# Fitting a helical minibinder to glucoamylase

The binder covers a largely hydrophobic surface of a Streptosporangiaceae glucoamylase, where helices rich in leucine and aromatic residues are bordered by loops bearing acidic side chains.

Target sequence: MAVGPRSSRGGPGVGGPGGQGHLRKWLGSDAVDGSLLACVEPFGLYPAGHPVGEATVAEVERQLARDGGVYRYLDDTFYGGGRWLLLAGFLGWNHARAGRRAEAGRYLEWMAAQATPAGDLPEQVSDLLLAPERRQEWLDRWGPVATPLLWSHGMYLILADELGVTA

Starting binder, 84 residues: GKRRKELFDRIIRALKRELEKVERDDDEDDEDNRELIIALKMLLKLLEEVKDSDRPSAIKLALKFIKILMSRYHRRRFRRRRRD

The predicted pose of the binder on its target:
Amino acid sequence: MAVGPRSSRGGPGVGGPGGQGHLRKWLGSDAVDGSLLACVEPFGLYPAGHPVGEATVAEVERQLARDGGVYRYLDDTFYGGGRWLLLAGFLGWNHARAGRRAEAGRYLEWMAAQATPAGDLPEQVSDLLLAPERRQEWLDRWGPVATPLLWSHGMYLILADELGVTA
Amino acid sequence: GKRRKELFDRIIRALKRELEKVERDDDEDDEDNRELIIALKMLLKLLEEVKDSDRPSAIKLALKFIKILMSRYHRRRFRRRRRD
Repeated sequence: MAVGPRSSRGGPGVGGPGGQGHLRKWLGSDAVDGSLLACVEPFGLYPAGHPVGEATVAEVERQLARDGGVYRYLDDTFYGGGRWLLLAGFLGWNHARAGRRAEAGRYLEWMAAQATPAGDLPEQVSDLLLAPERRQEWLDRWGPVATPLLWSHGMYLILADELGVTA
Repeated sequence: GKRRKELFDRIIRALKRELEKVERDDDEDDEDNRELIIALKMLLKLLEEVKDSDRPSAIKLALKFIKILMSRYHRRRFRRRRRD
């Protein structure tokens, strides 16, 4: 089985609102996945401000956002279960599109703070791991966390542009 | 401006490294991987052409392409790094 339980892409119409009013990873579960943010922005399944999109952003933030960074999901063990920059960017972008610019700015600043001296943004950071005992096996198998990661930089640029800080 | 040019230089660096990785993995018969390589090469060409431009339309085009790539391919990172 791939990452975590079932990806609920396979239940598309059923990936819409349930009893909780937010999107979920799969039917019959309140579990969320950071990739659900993509259904709101940047990819436009729901317009900015739509109740389902707003509920999804809030629940992802409640479950997965910690100290500026965002986990993929709570049972993540990949590289020890770190916080991903591109997900902080997605969450920030949803805030920016909904007019919550201060919140969006905090995610942009957290992403920037994770850059190496050369300005490279990593995929994920390891200072608050979900499963620290699982990190070394990934390092041994796959090497260091991807740095730079294109998707981190792409999301940073998109968010920075939305906030008008790319002058 | 200076800040925008710096950000473009950083994403071009990241893009080149991603291409290097994806092309190395292309020894596998993976149709999605080949599509990604083509998209990344197109983005690199676009970014190299517009990185020194101050024309708003060129900058907006580059951002639109980045958004499309994020939309289509970001999920590969969630799936590809899991191993059973």

Binder helix 1 lies along target Leu150, His153 and Leu157, while helix 3 crosses target Phe90, Trp151 and Ile158 and ends in a short tail. All structures and outcomes here come from computation, and none from experiment. Each candidate is compared with the parent sequence, the best design so far, and its substitutions are carried forward only where stated.

## The helix faces and the tail

Candidate 1 combines p.Leu15Glu and p.Phe78Trp. Binder Leu15 touches target Leu150, and binder Phe78 meets target Ser35, Arg72, Leu86 and Leu87. Predicted affinity, with the parent sequence as reference, decreases sharply. No reliable complex emerges; a buried charge or an oversized ring could be responsible.

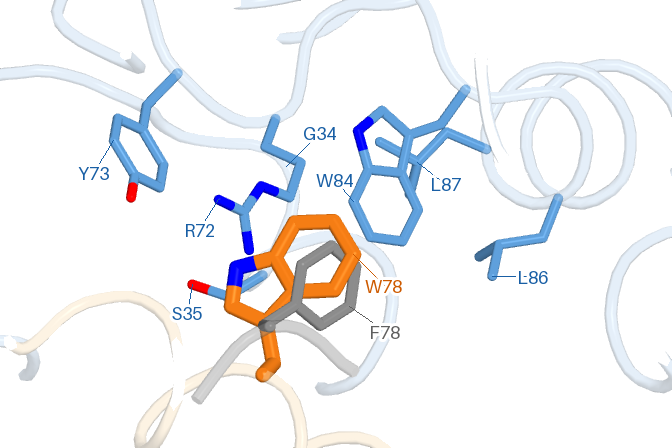
The p.Phe78Trp site, with the old side chain gray, the new one orange, and target residues including Ser35, Leu86 and Leu87 blue. In every panel, a dashed line is a polar contact in that particular model; the text goes by what most predictions agree on, which may be fewer bonds.

Candidate 2 carries p.Tyr73Pro and p.Arg82Met. Binder Tyr73 rests on target Trp151, while Arg82 in the tail has no steady partner. The variant is predicted to associate far less readily, and its placement is uncertain. Proline, lacking a backbone amide hydrogen, probably disrupts helix 3.

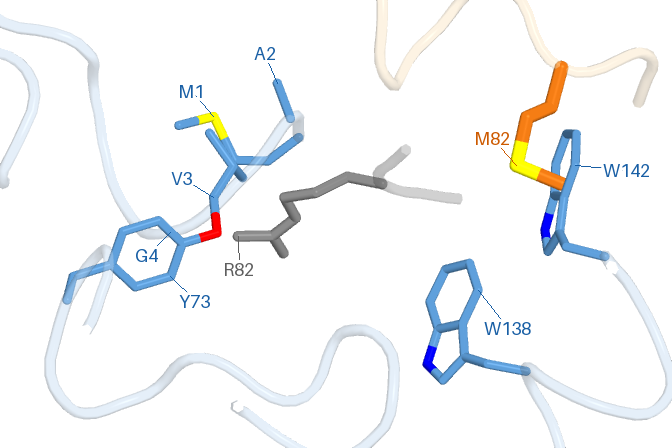
The p.Arg82Met site, overlaid on the parent pose, near target Trp138 and Trp142.

Candidate 3 alters the tail with p.Arg82Leu and p.Arg83Gln; of these arginines, only Arg83 contacts the target, at Trp138. The variant is a weaker predicted binder, without a dependable pose. Losing arginine's contact with the aromatic ring, or the tail's positive charge, may contribute.

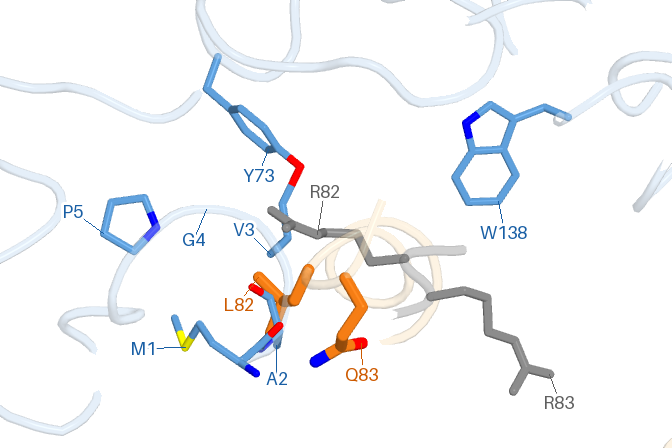
The p.Arg82Leu and p.Arg83Gln sites, overlaid on the parent pose, near target Tyr73 and Trp138.

Candidate 4 pairs p.Arg10Leu, where helix 1 meets target Gly119, with p.Arg82Met at the unengaged tail position. Predicted affinity increases greatly, and both substitutions enter the parent sequence. Leu10 keeps the Gly119 contact and Met82 reaches target Trp138, although binder Phe78 loses its backbone hydrogen bond to target Arg72. Nonpolar side chains plausibly suit both sites, but neither substitution is tested alone.

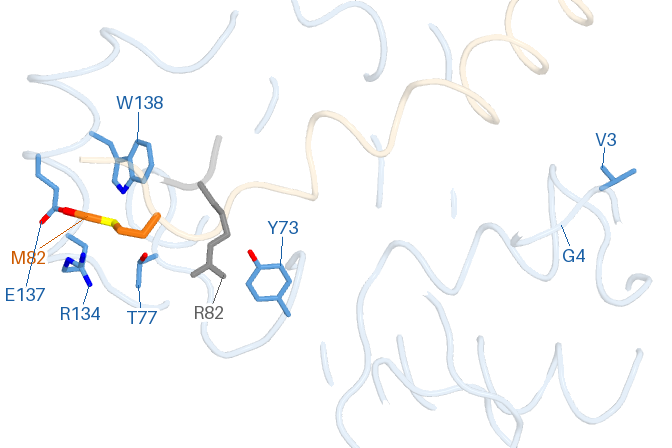
The p.Arg82Met site with target Tyr73, Glu137 and Trp138.

## Along the target helix from Leu150 to Asp161

Candidate 5 introduces p.Ala14His and p.Leu15Val. Binder Ala14 nestles among target Pro148, Leu150 and His153, and Leu15 also touches Leu150. The variant is expected to associate much less readily. Its contacts are unresolved, but histidine may crowd a space sized for alanine, and valine favors helices less than leucine does.

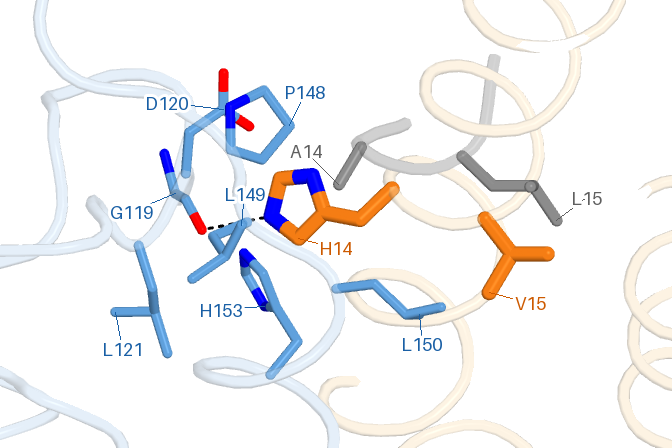
The p.Ala14His and p.Leu15Val sites with target Pro148, Leu150 and His153.

Candidate 6 contains p.Leu63Tyr and p.Arg83Lys. Binder Leu63 lies against target Leu157 and Asp161, while Arg83 now only grazes target Trp138. The variant is a far weaker predicted binder and cannot be placed reliably. The bulky tyrosine seems a likelier cause than the conservative tail change.

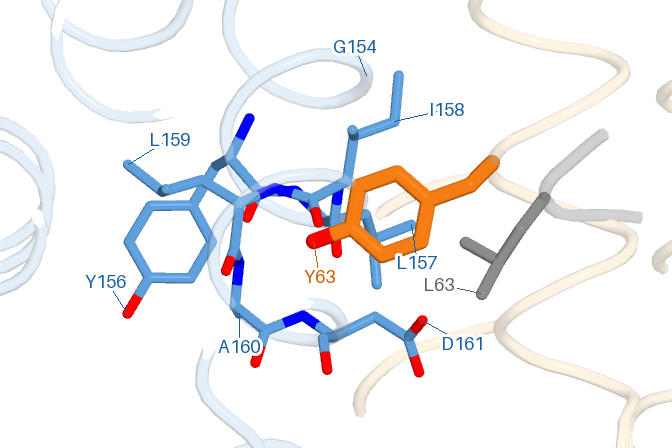
The p.Leu63Tyr site, overlaid on the parent pose, beside target Leu157 and Asp161.

Candidate 7 makes p.Arg4Asp and p.Leu10Met. Binder Arg4 brushes target Thr166 and Ala167, and Leu10 covers target Gly119. Computed affinity decreases steeply, leaving no trustworthy pose. Either the charge reversal or methionine's greater flexibility might matter; the sparse original contacts do not settle it.

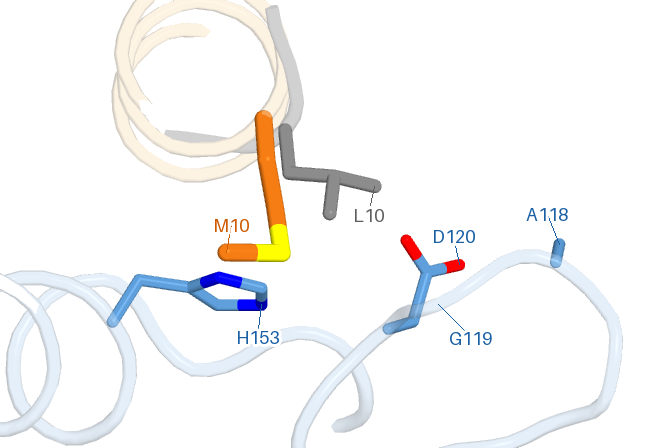
The p.Leu10Met site, overlaid on the parent pose, near target Gly119 and His153.

Candidate 8 has only p.Met70Ser, where helix 3 reaches among target Phe90, Trp151 and Met155. The variant is predicted to associate far less readily. No clear binding mode remains, probably because small, polar serine cannot fill this hydrophobic pocket.

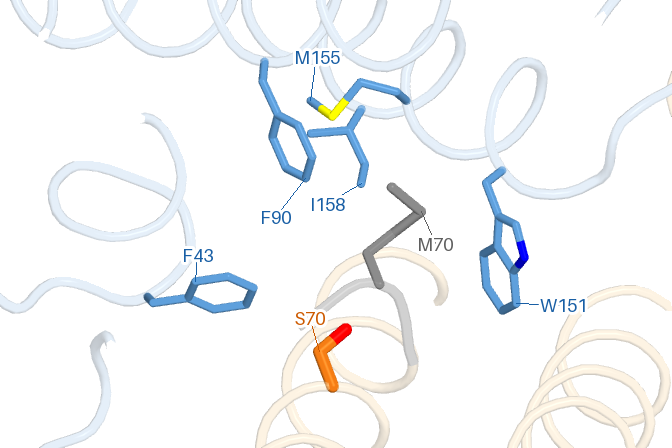
The p.Met70Ser site, overlaid on the parent pose, with target Phe90, Trp151 and Met155.

Candidate 9 joins p.Arg3Ile with p.Leu40Ile. Binder Arg3 hydrogen-bonds to target Tyr156, and Leu40 in helix 2 skims target Leu150 and Trp151. Set against the parent sequence, this is a much weaker predicted binder. Ile3 merely grazes target Val165, and Ile40 has no stable contact. Binder Arg81 gains target Phe78, but Ile66 and Met70 lose target Gly154 and Phe90, respectively. The missing hydrogen bond and looser central packing may both count.

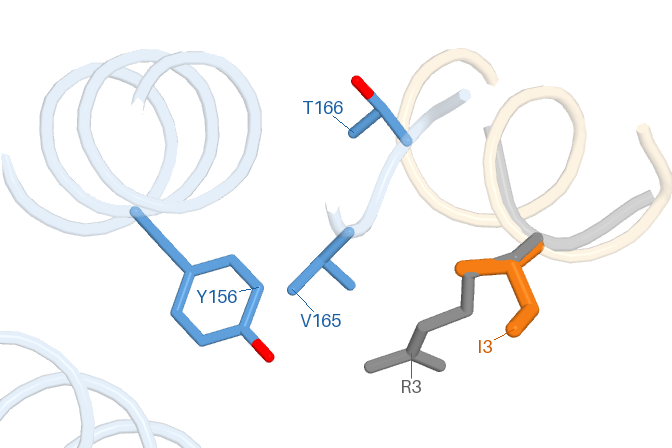
The p.Arg3Ile site with target Tyr156, Val165 and Thr166.

Candidate 10 carries p.Leu69Ala, at a helix 3 residue that leans on target Trp151. Predicted affinity decreases greatly, and the pose is uncertain. Alanine is presumably too short to cover the tryptophan ring.

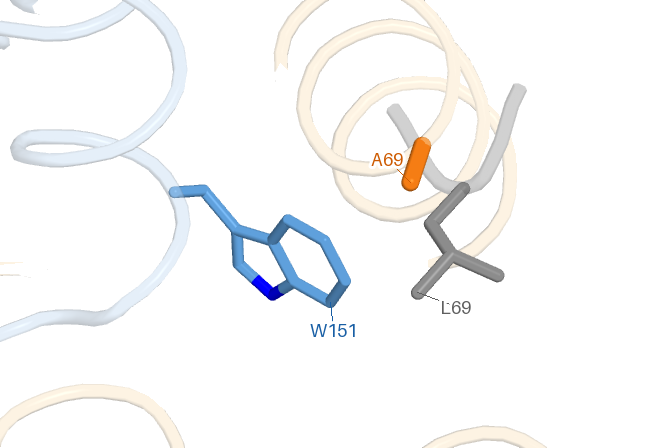
The p.Leu69Ala site, overlaid on the parent pose, beside target Trp151.

Candidate 11 combines p.Glu18Ala and p.Lys67Arg. Binder Glu18 touches target Leu150, and Lys67 lies against target Trp93 and Ile158. The variant is expected to associate much less readily, with no dependable geometry. Both original residues may pack through their methylene groups, a fit that shortening one or broadening the other's tip could spoil.

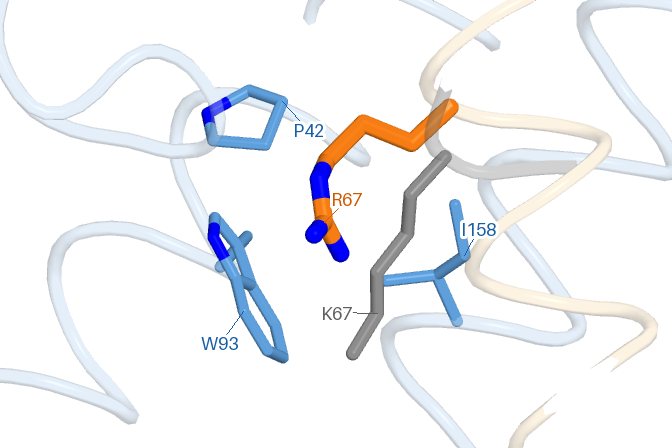
The p.Lys67Arg site, overlaid on the parent pose, with target Pro42, Trp93 and Ile158.

## The tail and the Leu150 patch

Candidate 12 makes p.Arg83Ser, where the tail lightly touches target Trp138. The variant is a roughly equivalent predicted binder, and the parent sequence stays unchanged. Ser83 has no steady partner, while binder Arg4 settles against target Thr166 and Met82 against target Tyr73. Arg83 appears dispensable in this background.

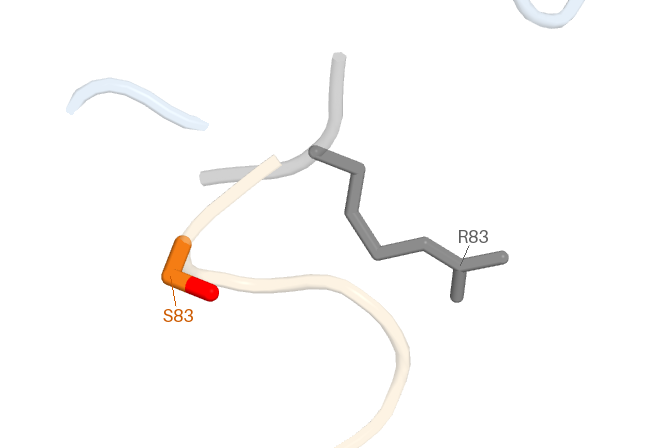
The p.Arg83Ser site, with the parent overlaid on the new pose and no target residue near enough to draw.

Candidate 13 introduces p.Ile11Val and p.Arg72Tyr. Binder Ile11 spans target Leu150, His153 and Leu157, whereas binder Arg72 has no lasting contact. Predicted affinity decreases. The binder shifts, Val11 loses Leu150, Tyr72 remains unengaged, and Arg4 packs against target Thr166. Valine's shorter reach is a plausible cause, though it is not isolated.

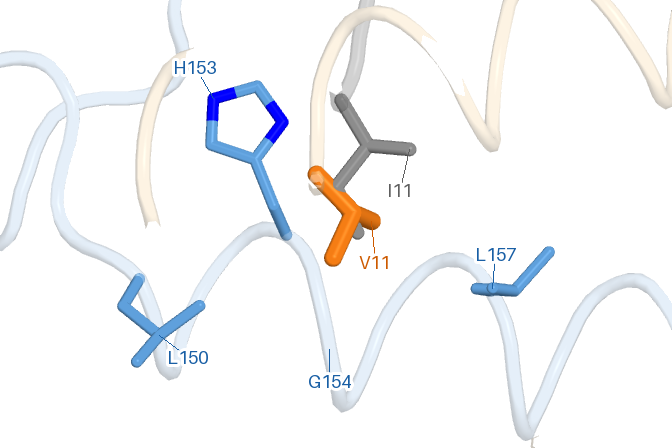
The p.Ile11Val site with target Leu150, His153 and Leu157.

Candidate 14 pairs p.Leu40Asn with p.Arg83Ser. Binder Leu40 sits at the fringe of target Leu150 and Trp151, and Arg83 at that of target Trp138. The variant is predicted to associate far less readily and has no reliable placement. Because p.Arg83Ser alone changes little, Asn40 is implicated, perhaps because leucine supports the binder's own hydrophobic core.

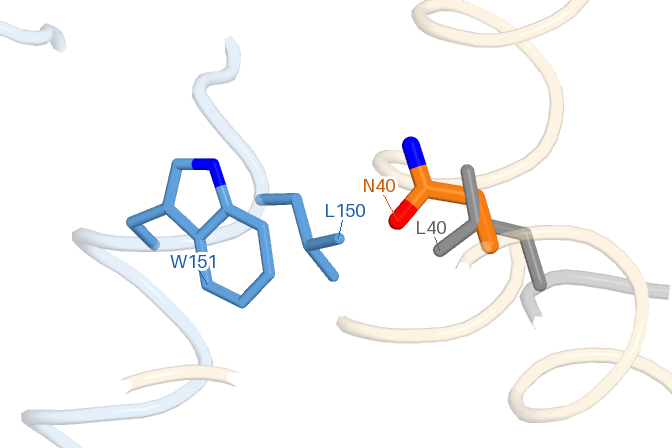
The p.Leu40Asn site with target Leu150 and Trp151.

## Around target Phe90 and Trp84

Candidate 15 has p.His74Leu, where helix 3 contacts target Phe90. The variant is a stronger predicted binder and becomes the parent sequence. Leu74 touches the same residue, so new partners do not explain the gain; leucine may simply suit the nonpolar surroundings better.

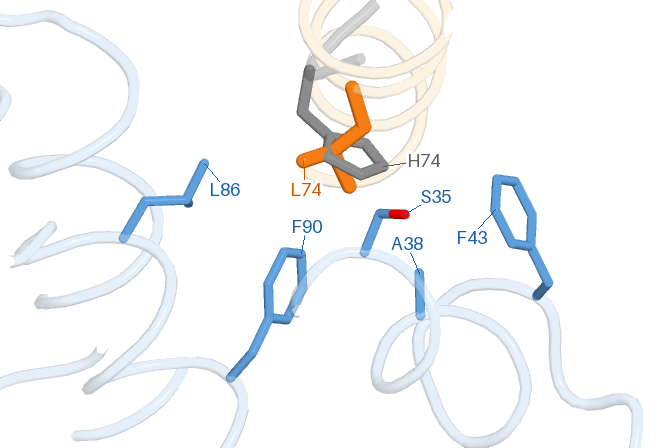
The p.His74Leu site with target Phe43, Leu86 and Phe90.

Candidate 16 combines p.Phe8Met and p.Arg77Tyr. Binder Phe8 rests on target Leu157, and Arg77 on target Trp84. Predicted affinity increases, and both substitutions are kept. Met8 only brushes Leu157, while Tyr77 contacts target Trp84, Leu149 and Trp151 and hydrogen-bonds to target Glu123. Binder Leu74 gains Trp151 as binder Tyr73 loses it, binder Phe78 gains target Leu86, and Arg81 forms a backbone hydrogen bond with target Arg72. Tyrosine's ring and hydroxyl plausibly suit this mixed site, although Met8 may share the credit.

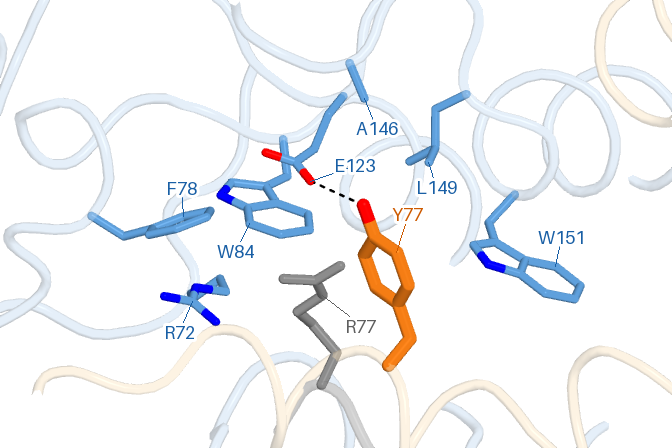
The p.Arg77Tyr site with target Trp84, Glu123, Leu149 and Trp151.

## The whole interface

Candidate 16 is the best design overall, carrying p.Phe8Met, p.Arg10Leu, p.His74Leu, p.Arg77Tyr and p.Arg82Met. It is predicted to bind far better than the starting binder, with a confidently modelled interface.

Final sequence: GKRRKELMDLIIRALKRELEKVERDDDEDDEDNRELIIALKMLLKLLEEVKDSDRPSAIKLALKFIKILMSRYLRRYFRRRMRD

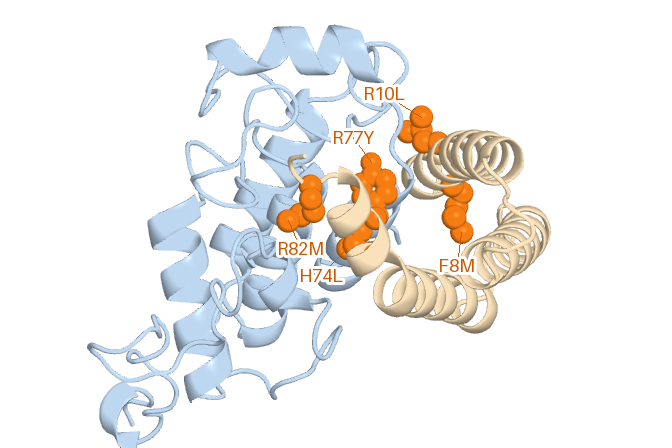
The final complex, with the target pale blue, the binder pale orange and side chains that differ from the start as orange spheres.

The predictions favor two closely fitted, mostly nonpolar helix faces. On helix 1, small Ala14 and aliphatic Leu7, Ile11 and Leu15 follow the target surface around Leu150 and Leu157. On helix 3, Leu63 and Ile66 continue this packing, while long, hydrophobic Met70, Leu74 and aromatic Tyr77 and Phe78 cover the region around target Phe90, Trp151 and Trp84. Binder Leu40 and Leu69 appear to provide support, and Leu10 and Met82 are favored as a pair, although Met82 has no steady contact in the final complex. Polar links complete the fit: binder Arg3 to target Tyr156, Arg13 to target Asp120, and Tyr77 to target Glu123.

The predictions most directly disfavor shrinking binder Leu69 or Met70, or making Leu40 polar. Paired substitutions also suggest avoiding proline within helix 3, extra bulk at positions 14 and 63, charge at 15 and a shorter side chain at 11.